Comparing variants of a minibinder against FadM

The target is the long-chain acyl-CoA thioesterase FadM from Providencia.

Target sequence: MAINIKVLGYHIDVFQHVNNARYLEFYEADRWEWMGKANLIEWAIQNKIVMAAVNINVNYFQAVGLGDELTVISRMDKIGAKSAVCYQQIIRNSHGQSEVVSDAYVTFVFIDGKTNKAMVIADELREKIEELNNKKDSFIEM

Starting minibinder: MSRKERDENALFNWNITLTRKPKGYDVKAIIRKGGKKYIVERFVLDKDLDDFLSYLQDKYFYN

Co-folded model of the target and the binder:
């Protein structure tokens, strides 16, 4: 799932580049859109399951400036026994060309809201997470 | 290119580990910029996490 962002004046700092905190906001917005459209968020709330990020690893390859057109895309990279890793890219589109300006790996755990303990990713939870990768996205090979 | 190679080729990288504790998080941030590596470890309350992450960016990205 992808969101599109046009870089506006309030996104940039005094050096006329996108603030790094804005990149995290862009990544988070896409994850919310992506997981919401798959009904993972609603399902988790109904089952008292909390999804928590435990590691965020972000690379910035190129500065992004005013007027840049960005696409944020997300996929599951790995689904382990008790954690899952999401991979995301921010892609700048210009004059028919696309390039990765940033990427991110985000590791999540799922917490049983009744016991406050990390859950094994199995059964219905695992099926819901696997469904996130059923949609095509155009990731750029790095 | 391996995940490690991509991290080393970036202009700026930050790798933040959040460990859940009562009322907050133990935060470990490893920040790589200009060939230098910075490590910051701090406990922060739930309400302070976003502000602390913003502070790290301001401190290490711009200064």
């Amino acid at each position: 799932m992808a969101i599109n962002i046009k870089v506006l004046g309030y996104h940039i700092d005094v050096f006329q580049h996108v603030n790094n905190a804005r990149y995290l906001e862009f990544y988070e917005a896409d994850r919310w859109e992506w997981m919401g459209k798959a009904n993972l968020i609603e399902w988790a709330i109904q089952n008292k399951i909390v999804m928590a990020a435990v590691n965020i690893n972000v690379n910035y390859f190129q500065a992004v400036g005013l007027g840049d057109e960005l696409t944020v895309i997300s996929r599951m990279d790995k689904i382990g026994a008790k954690s899952a890793v999401c991979y995301q890219q921010i892609i700048r589109n210009s004059h028919g060309q696309s390039e990765v300006v940033s990427d991110a790996y985000v590791t999540f755990v799922f917490i049983d809201g009744k016991t406050n303990k990390a859950m094994v990713i199995a059964d219905e939870l695992r099926e819901k997470i696997e469904e996130l990768n059923n949609k095509k996205d155009s990731f750029i090979e790095m | 290119m391996s995940r490690k190679e991509r991290d080393e080729n970036a202009l700026f990288n930050w790798n933040i580990t959040l460990t859940r504790k009562p009322k907050g998080y133990d935060v470990k941030a490893i920040i790589r910029k200009g060939g230098k590596k910075y490590i910051v470890e701090r406990f922060v309350l739930d309400k302070d996490l976003d502000d602390f992450l913003s502070y790290l960016q301001d401190k290490y990205f711009y200064n």

Every structure here is predicted, and every verdict on binding is computed from those structures rather than measured.

The first trial pairs Asn15Thr with Thr17Trp in the binder's first strand. Both original residues hydrogen-bond to target Asn55, and Asn15 also rests against target Asn57. By the model's reckoning, the variant binds about as well as the start, which remains the working design. Thr15 hydrogen-bonds to target Asn57, Trp17 lies against target Asn55, and binder Asp7 loses its bond to Asn57. The gains and losses may cancel.

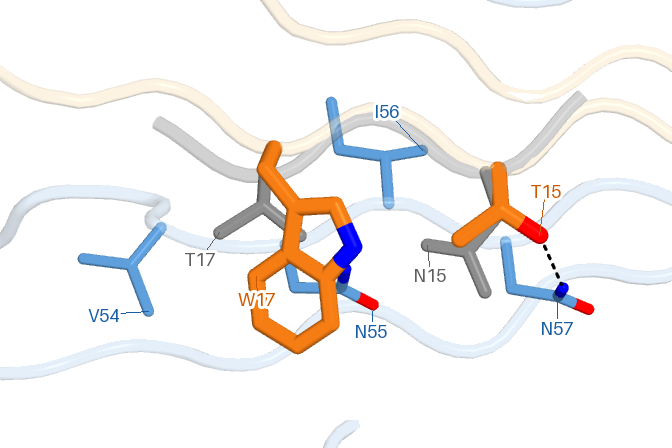
Asn15Thr and Thr17Trp, with old side chains in gray, new ones in orange, and target Val54 through Asn57 in blue. These views use one predicted model apiece and draw its polar contacts as dashes; only those that persist from model to model count as bonds in the text.

Trial 2 makes the single change Asn15Leu, again replacing the amide that meets target Asn55 and Asn57. The predicted interface is less stable, and the change is dropped. The model cannot place this variant reliably, so it offers no contacts to read, though leucine's lack of a hydrogen-bonding side chain is a possible cause.

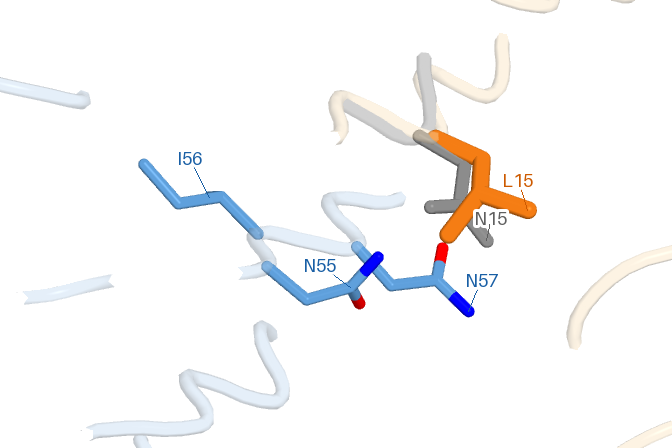
Asn15Leu, shown with target Asn55, Ile56 and Asn57.

Trial 3 brings Gln57Tyr to the binder's second helix, where glutamine touches target Asn20 and Ala21 and hydrogen-bonds to the latter's backbone. The modelled hold is neither tighter nor looser, so Gln57 stays. Tyrosine still leans on target Asn20, which suggests that this packing matters more than the hydrogen bond.

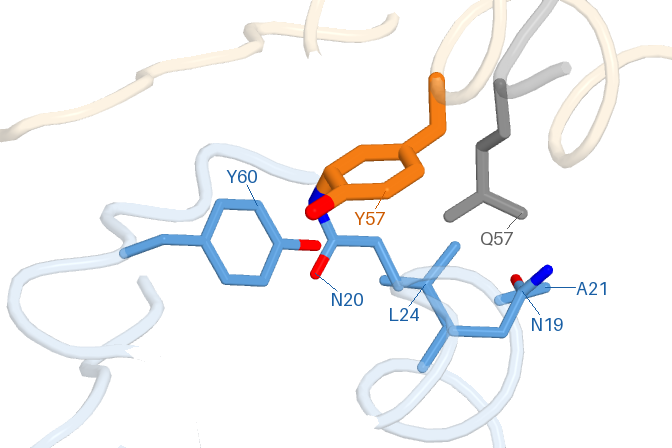
Gln57Tyr among target Asn19, Asn20, Ala21, Leu24 and Tyr60.

Trial 4 combines Asp7Gln in the first helix with Asn13Ser in the following loop. Both old side chains hydrogen-bond to target Asn57 and Asn59, and Asn13 also bonds to the backbone of target Val58. The variant is expected to attach with about equal firmness and is not kept. Gln7 retains the Asn57 bond, while Ser13 simply touches Asn59. New backbone bonds from binder Met1 and Trp14, to target Met142 and Asn57 respectively, may offset the losses.

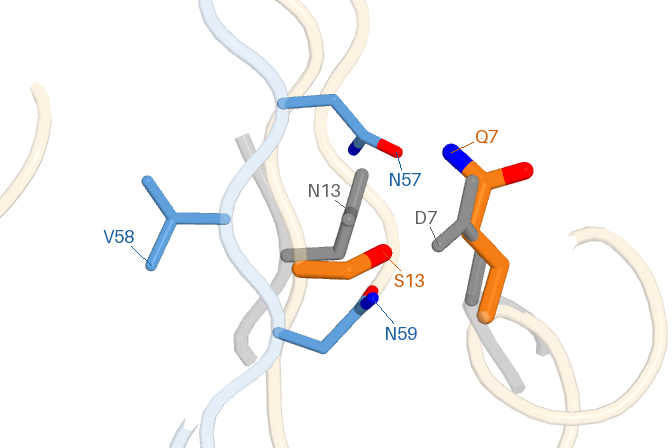
Asp7Gln and Asn13Ser beside target Asn57, Val58 and Asn59.

Trial 5 joins Phe12Leu to Asn15Leu. The loop residue Phe12 touches target Asn20 and Tyr60 and pairs with the Tyr60 backbone, while Asn15 meets target Asn55 and Asn57. According to the structural model, binding is essentially unaffected, and the working design stands. The binder sits differently, however: Leu12 contacts target Tyr60 and Gln62 and pairs with the backbone of target Phe61, and Leu15 touches target Asn59. This rearrangement may be why Leu15 is tolerated here.

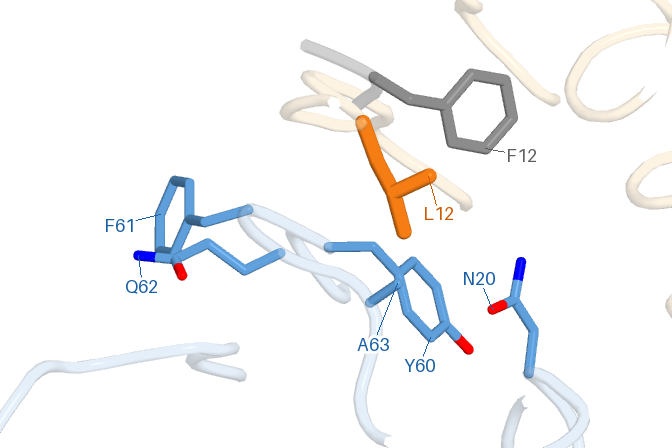
Phe12Leu with target Asn20 and Tyr60 through Ala63, the old binder overlaid on the new pose.

Trial 6 makes Leu53Phe and Phe61Tyr in the second helix. Leu53 has no consistent target contact, and the binder's Phe61 rests on target Asn20. The predicted interface is likely better, and this variant becomes the working design. Phe53 reaches target Leu24, Tyr61 only grazes Asn20, and binder Gln57 gains contact with target Asn19. A larger hydrophobic side chain meeting a leucine is a plausible explanation, although neither change is tested alone.

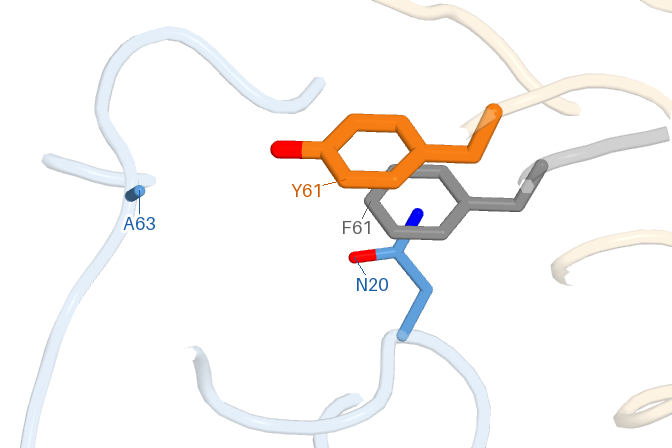
Phe61Tyr, shown with target Asn20 and Ala63.

Trial 7, Asn15Gln, adds one carbon to the strand side chain that bonds to target Asn55 and touches target Asn57. The model rates this a weaker binder than the working design, so Asn15 stays. Gln15 keeps the Asn57 contact but loses the Asn55 bond, as does the backbone of binder Ile16. The longer side chain probably carries its amide out of position.

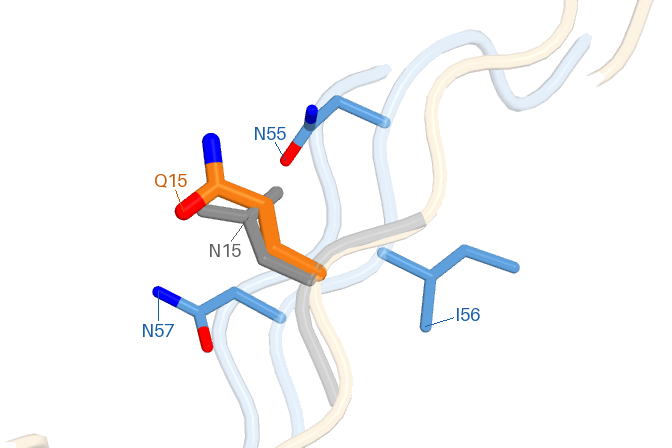
Asn15Gln alongside target Asn55, Ile56 and Asn57.

Trial 8 is Ile16Leu, at a strand residue whose backbone hydrogen-bonds to target Asn55 and Ile56. The modelled interface is plausibly as stable as before, and Ile16 is retained. Leucine preserves both bonds, as seems reasonable for a swap between hydrophobic side chains of equal size.

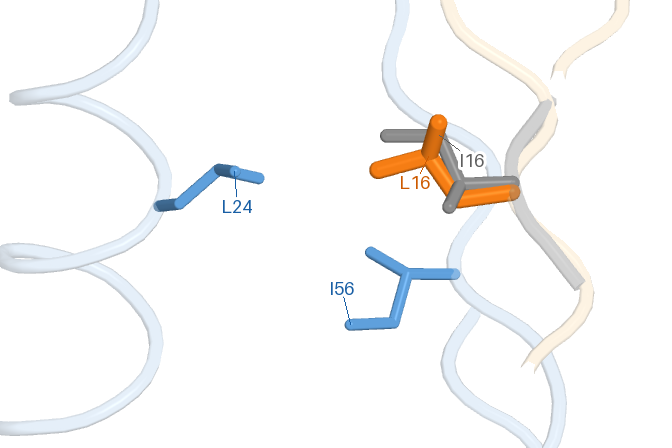
Ile16Leu near target Leu24 and Ile56.

Trial 9, Tyr61Met, replaces the ring in the second helix that just brushes target Asn20. The predicted hold on the target is about the same, so Tyr61 stays. Methionine contacts target Tyr60, while binder Gln57 loses a hydrogen bond to the Asn20 backbone. This position appears to accept several bulky side chains.

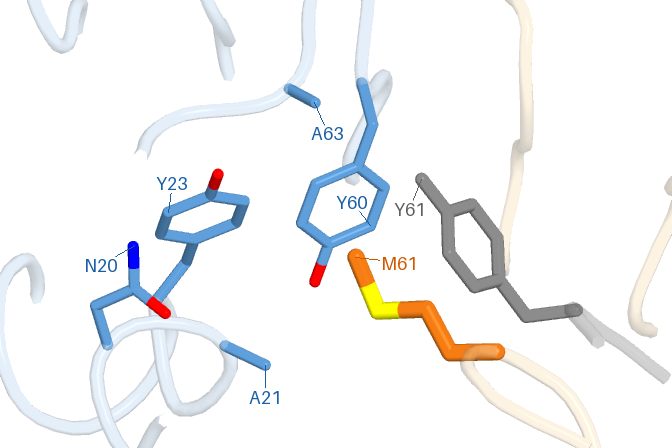
Tyr61Met with target Asn20, Ala21, Tyr23, Tyr60 and Ala63.

Trial 10 tests Ile16Thr, where isoleucine meets target Asn55 and Ile56 through its backbone. Carrying threonine, the binder is expected to attach less firmly, and the change is set aside. The backbone bonds survive, but binder Trp14 no longer touches target Leu24. A shorter side chain may give less support to the surrounding packing.

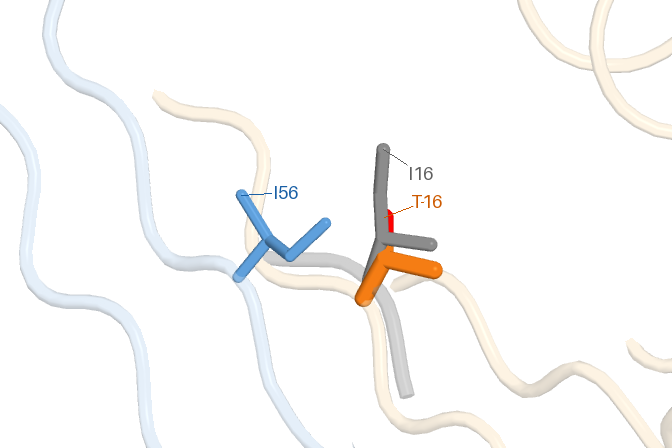
Ile16Thr next to target Ile56.

Trial 11, Ile16Glu, puts a charge at the same position, opposite target Asn55 and Ile56. According to the structural model, it increases binding, and Glu16 enters the working design. Glutamate keeps both backbone bonds and also lies against Ile56, perhaps thanks to its longer reach. The first helix adjusts too: binder Met1 pairs with target Met142, Arg6 hydrogen-bonds to target Tyr105, and Asp7 loses its bond to target Asn57. The benefit therefore need not come from the charge.

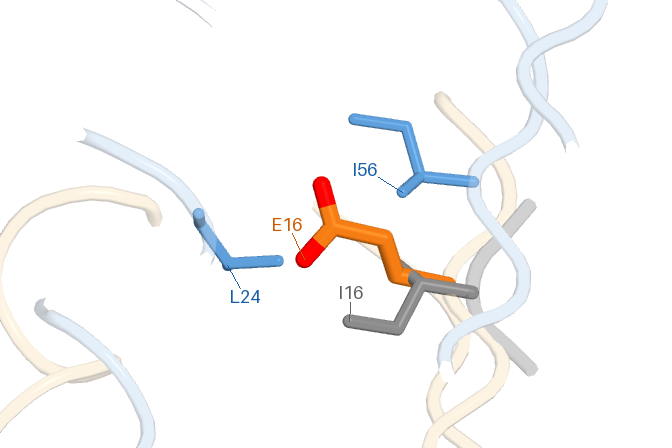
Ile16Glu near target Leu24 and Ile56.

Trial 12 makes Gln57Ser in the second helix. Here glutamine lies against target Asn20 and hydrogen-bonds to both its side chain and its backbone. The predicted interface is likely far worse than that of the working design, so Gln57 stays. Serine keeps only the side-chain bond, and binder Met1 and Arg6 lose their bonds to target Met142 and Tyr105. Since tyrosine is tolerated in trial 3, the position probably needs enough bulk to cover Asn20.

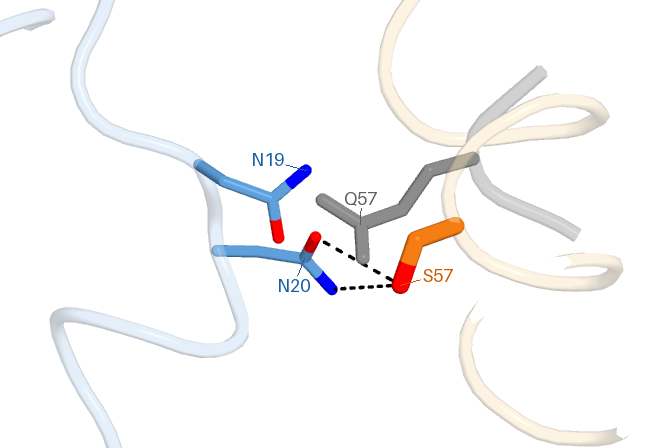
Gln57Ser with target Asn19 and Asn20, the old binder overlaid on the new pose.

Trial 13 combines Arg6Phe in the first helix with Ala10Gln in the loop. Arg6 forms a salt bridge with target Asp103, bonds to target Tyr105, and touches target Phe61 and Met142. Ala10 rests on target Asn59 and Phe61. By the model's reckoning, the variant is a stronger binder, and both changes are carried forward.

Neither new residue holds a consistent contact. Instead the binder slides, so that its Trp14 pairs with the backbone of target Tyr60 rather than Val58, and its Phe12 meets target Phe61. Releasing the first helix may let the strand settle into a more favorable alignment, two residues along the target's strand. The contributions of the two changes cannot be separated.

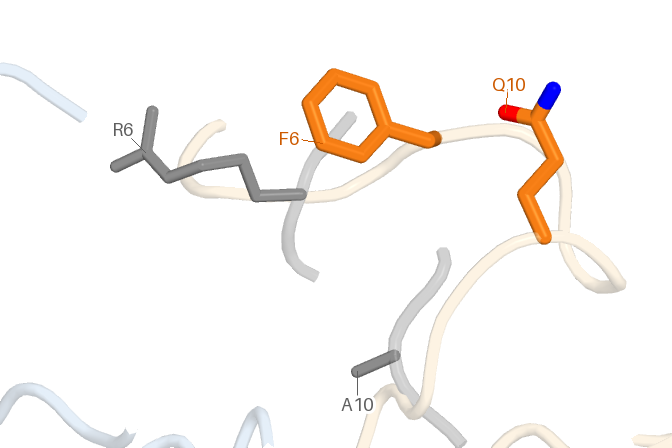
Arg6Phe and Ala10Gln, with the old binder overlaid on the new pose and no target residue near enough to draw.

Trial 14 pairs Asn15Leu with Asp50Leu. Asn15 now hydrogen-bonds to target Asn57, Asn59 and the Val58 backbone. Asp50, in the second helix, forms a salt bridge with target Arg22 and bonds through its backbone to target Asn19. The predicted interface is far less stable, and the pair is dropped. No reliable placement emerges, so the cause is uncertain, but leucine can supply neither the side-chain hydrogen bonds nor the charge.

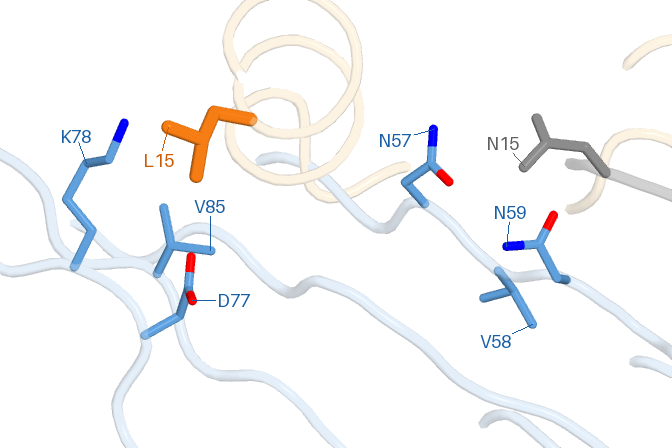
Asn15Leu with target residues including Asn57, Val58 and Asn59, the variant overlaid on the earlier design's pose.

Trial 15 makes Asp50Ser and Ser54Asn, one helical turn apart. Both old residues hydrogen-bond to target Asn19, and Asp50 pairs with target Arg22. The modelled hold is much looser, and neither change is kept. Both Asn19 bonds persist and some contacts form elsewhere, but the salt bridge is gone. Its loss is the likeliest cause, though Asn54 could share the blame.

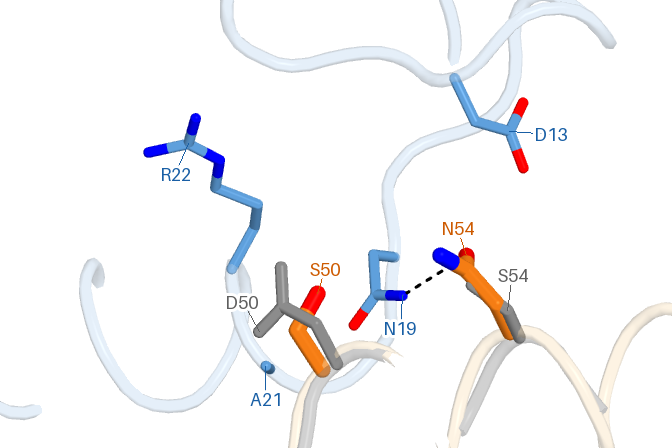
Asp50Ser and Ser54Asn among target Asp13, Asn19, Ala21 and Arg22.

Trial 16, Glu16Ile, restores the starting residue. In the shifted strand, Glu16 hydrogen-bonds to target Asn20 and Tyr60, lies against that tyrosine, and pairs with the backbone of target Val58. With isoleucine, the binder is expected to attach more firmly, and this becomes the working design. Ile16 keeps the pairing and the Tyr60 packing, while binder Leu11 and Phe12 gain contact with target Gln62, and Phe12 pairs with the backbone of target Phe61. Beside an aromatic ring, a hydrophobic side chain may be easier to bury than a charge. The contrast with trial 11 suggests that a position's preference depends on the pose.

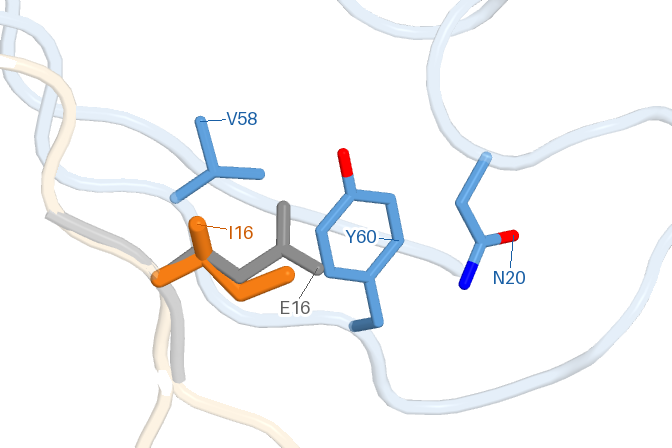
Glu16Ile beside target Asn20, Val58 and Tyr60.

Trial 17 tests Phe53Ile in the second helix, where the ring sits among target Asn20, Ala21, Leu24 and Tyr60. In the structural model this decreases binding, so Phe53 stays. Isoleucine reaches only Asn20 and Ala21. Binder Asp50 also loses its links to target Asn19 and Arg22 and lies near the like charge of target Glu25. The ring probably both fills a hydrophobic patch and helps position the helix.

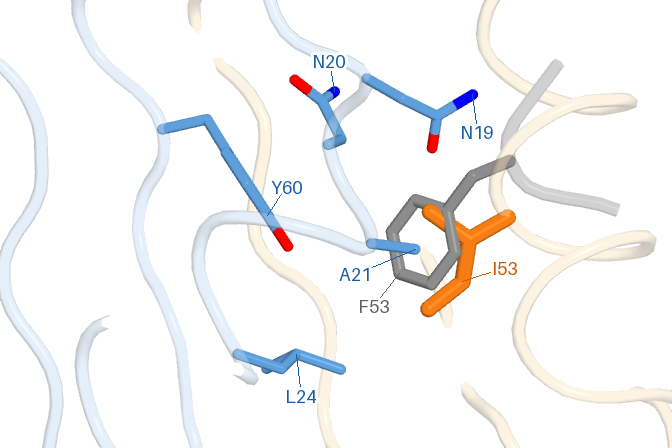
Phe53Ile among target Asn19, Asn20, Ala21, Leu24 and Tyr60.

Trial 18 makes Lys4Thr in the first helix, where lysine has no lasting contact with the target. The predicted interface is likely equal to that of the working design, and Lys4 is retained. Threonine also stays clear of the target, which probably explains the lack of effect.

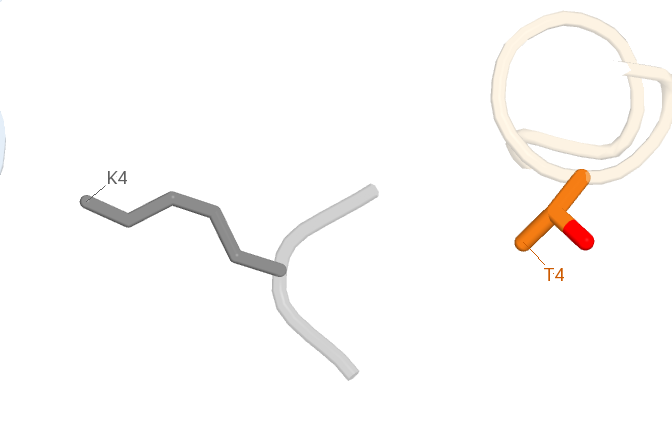
Lys4Thr, with the old binder overlaid on the new pose and no target residue near enough to draw.

The best design overall is that of trial 16, which differs from the start by Arg6Phe, Ala10Gln, Leu53Phe and Phe61Tyr. It is predicted to bind far better than the start, and its interface is modelled with confidence.

Final sequence: MSRKEFDENQLFNWNITLTRKPKGYDVKAIIRKGGKKYIVERFVLDKDLDDFFSYLQDKYYYN

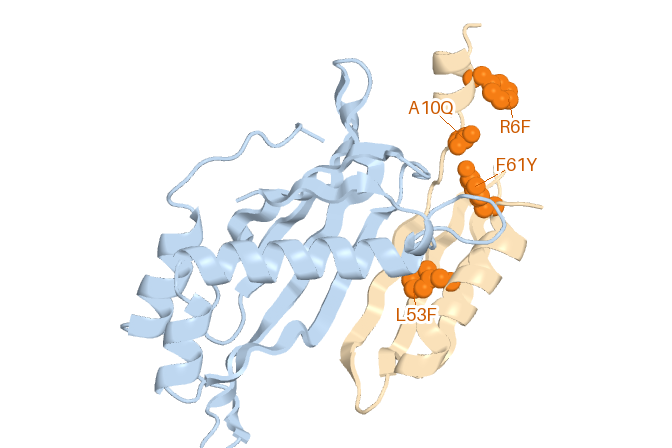
The whole final complex, with the target in pale blue, the binder in pale orange, and side chains that differ from the start as orange spheres.

The predictions favor a binder whose loop and strand, from Gln10 to Arg20, pair backbone to backbone along target Val54 to Ala63. Hydrophobic side chains carry the packing: binder Phe12, Trp14 and Ile16 gather around target Tyr60, and Leu18 meets target Leu24 and Ile56. Short polar side chains, binder Asn15, Thr17 and Thr19, hydrogen-bond to the target's row of Asn55, Asn57 and Asn59.

On the second helix, the predictions favor an aromatic ring at position 53 that reaches target Leu24 and Tyr60, an acid at 50 facing target Arg22, and a side chain at 57 large enough to cover target Asn20. Binder Ser54 adds a hydrogen bond to target Asn19, and Tyr62 bonds to target Asp13 and His17. Binder positions 4 and 61 look tolerant, and the first helix's original contacts appear dispensable.

The changes to avoid, on these predictions, are leucine or glutamine alone at 15, threonine at 16, isoleucine at 53, serine at 57, and probably any loss of the charge at 50. Preferences seen in one pose are worth testing again whenever the binder shifts.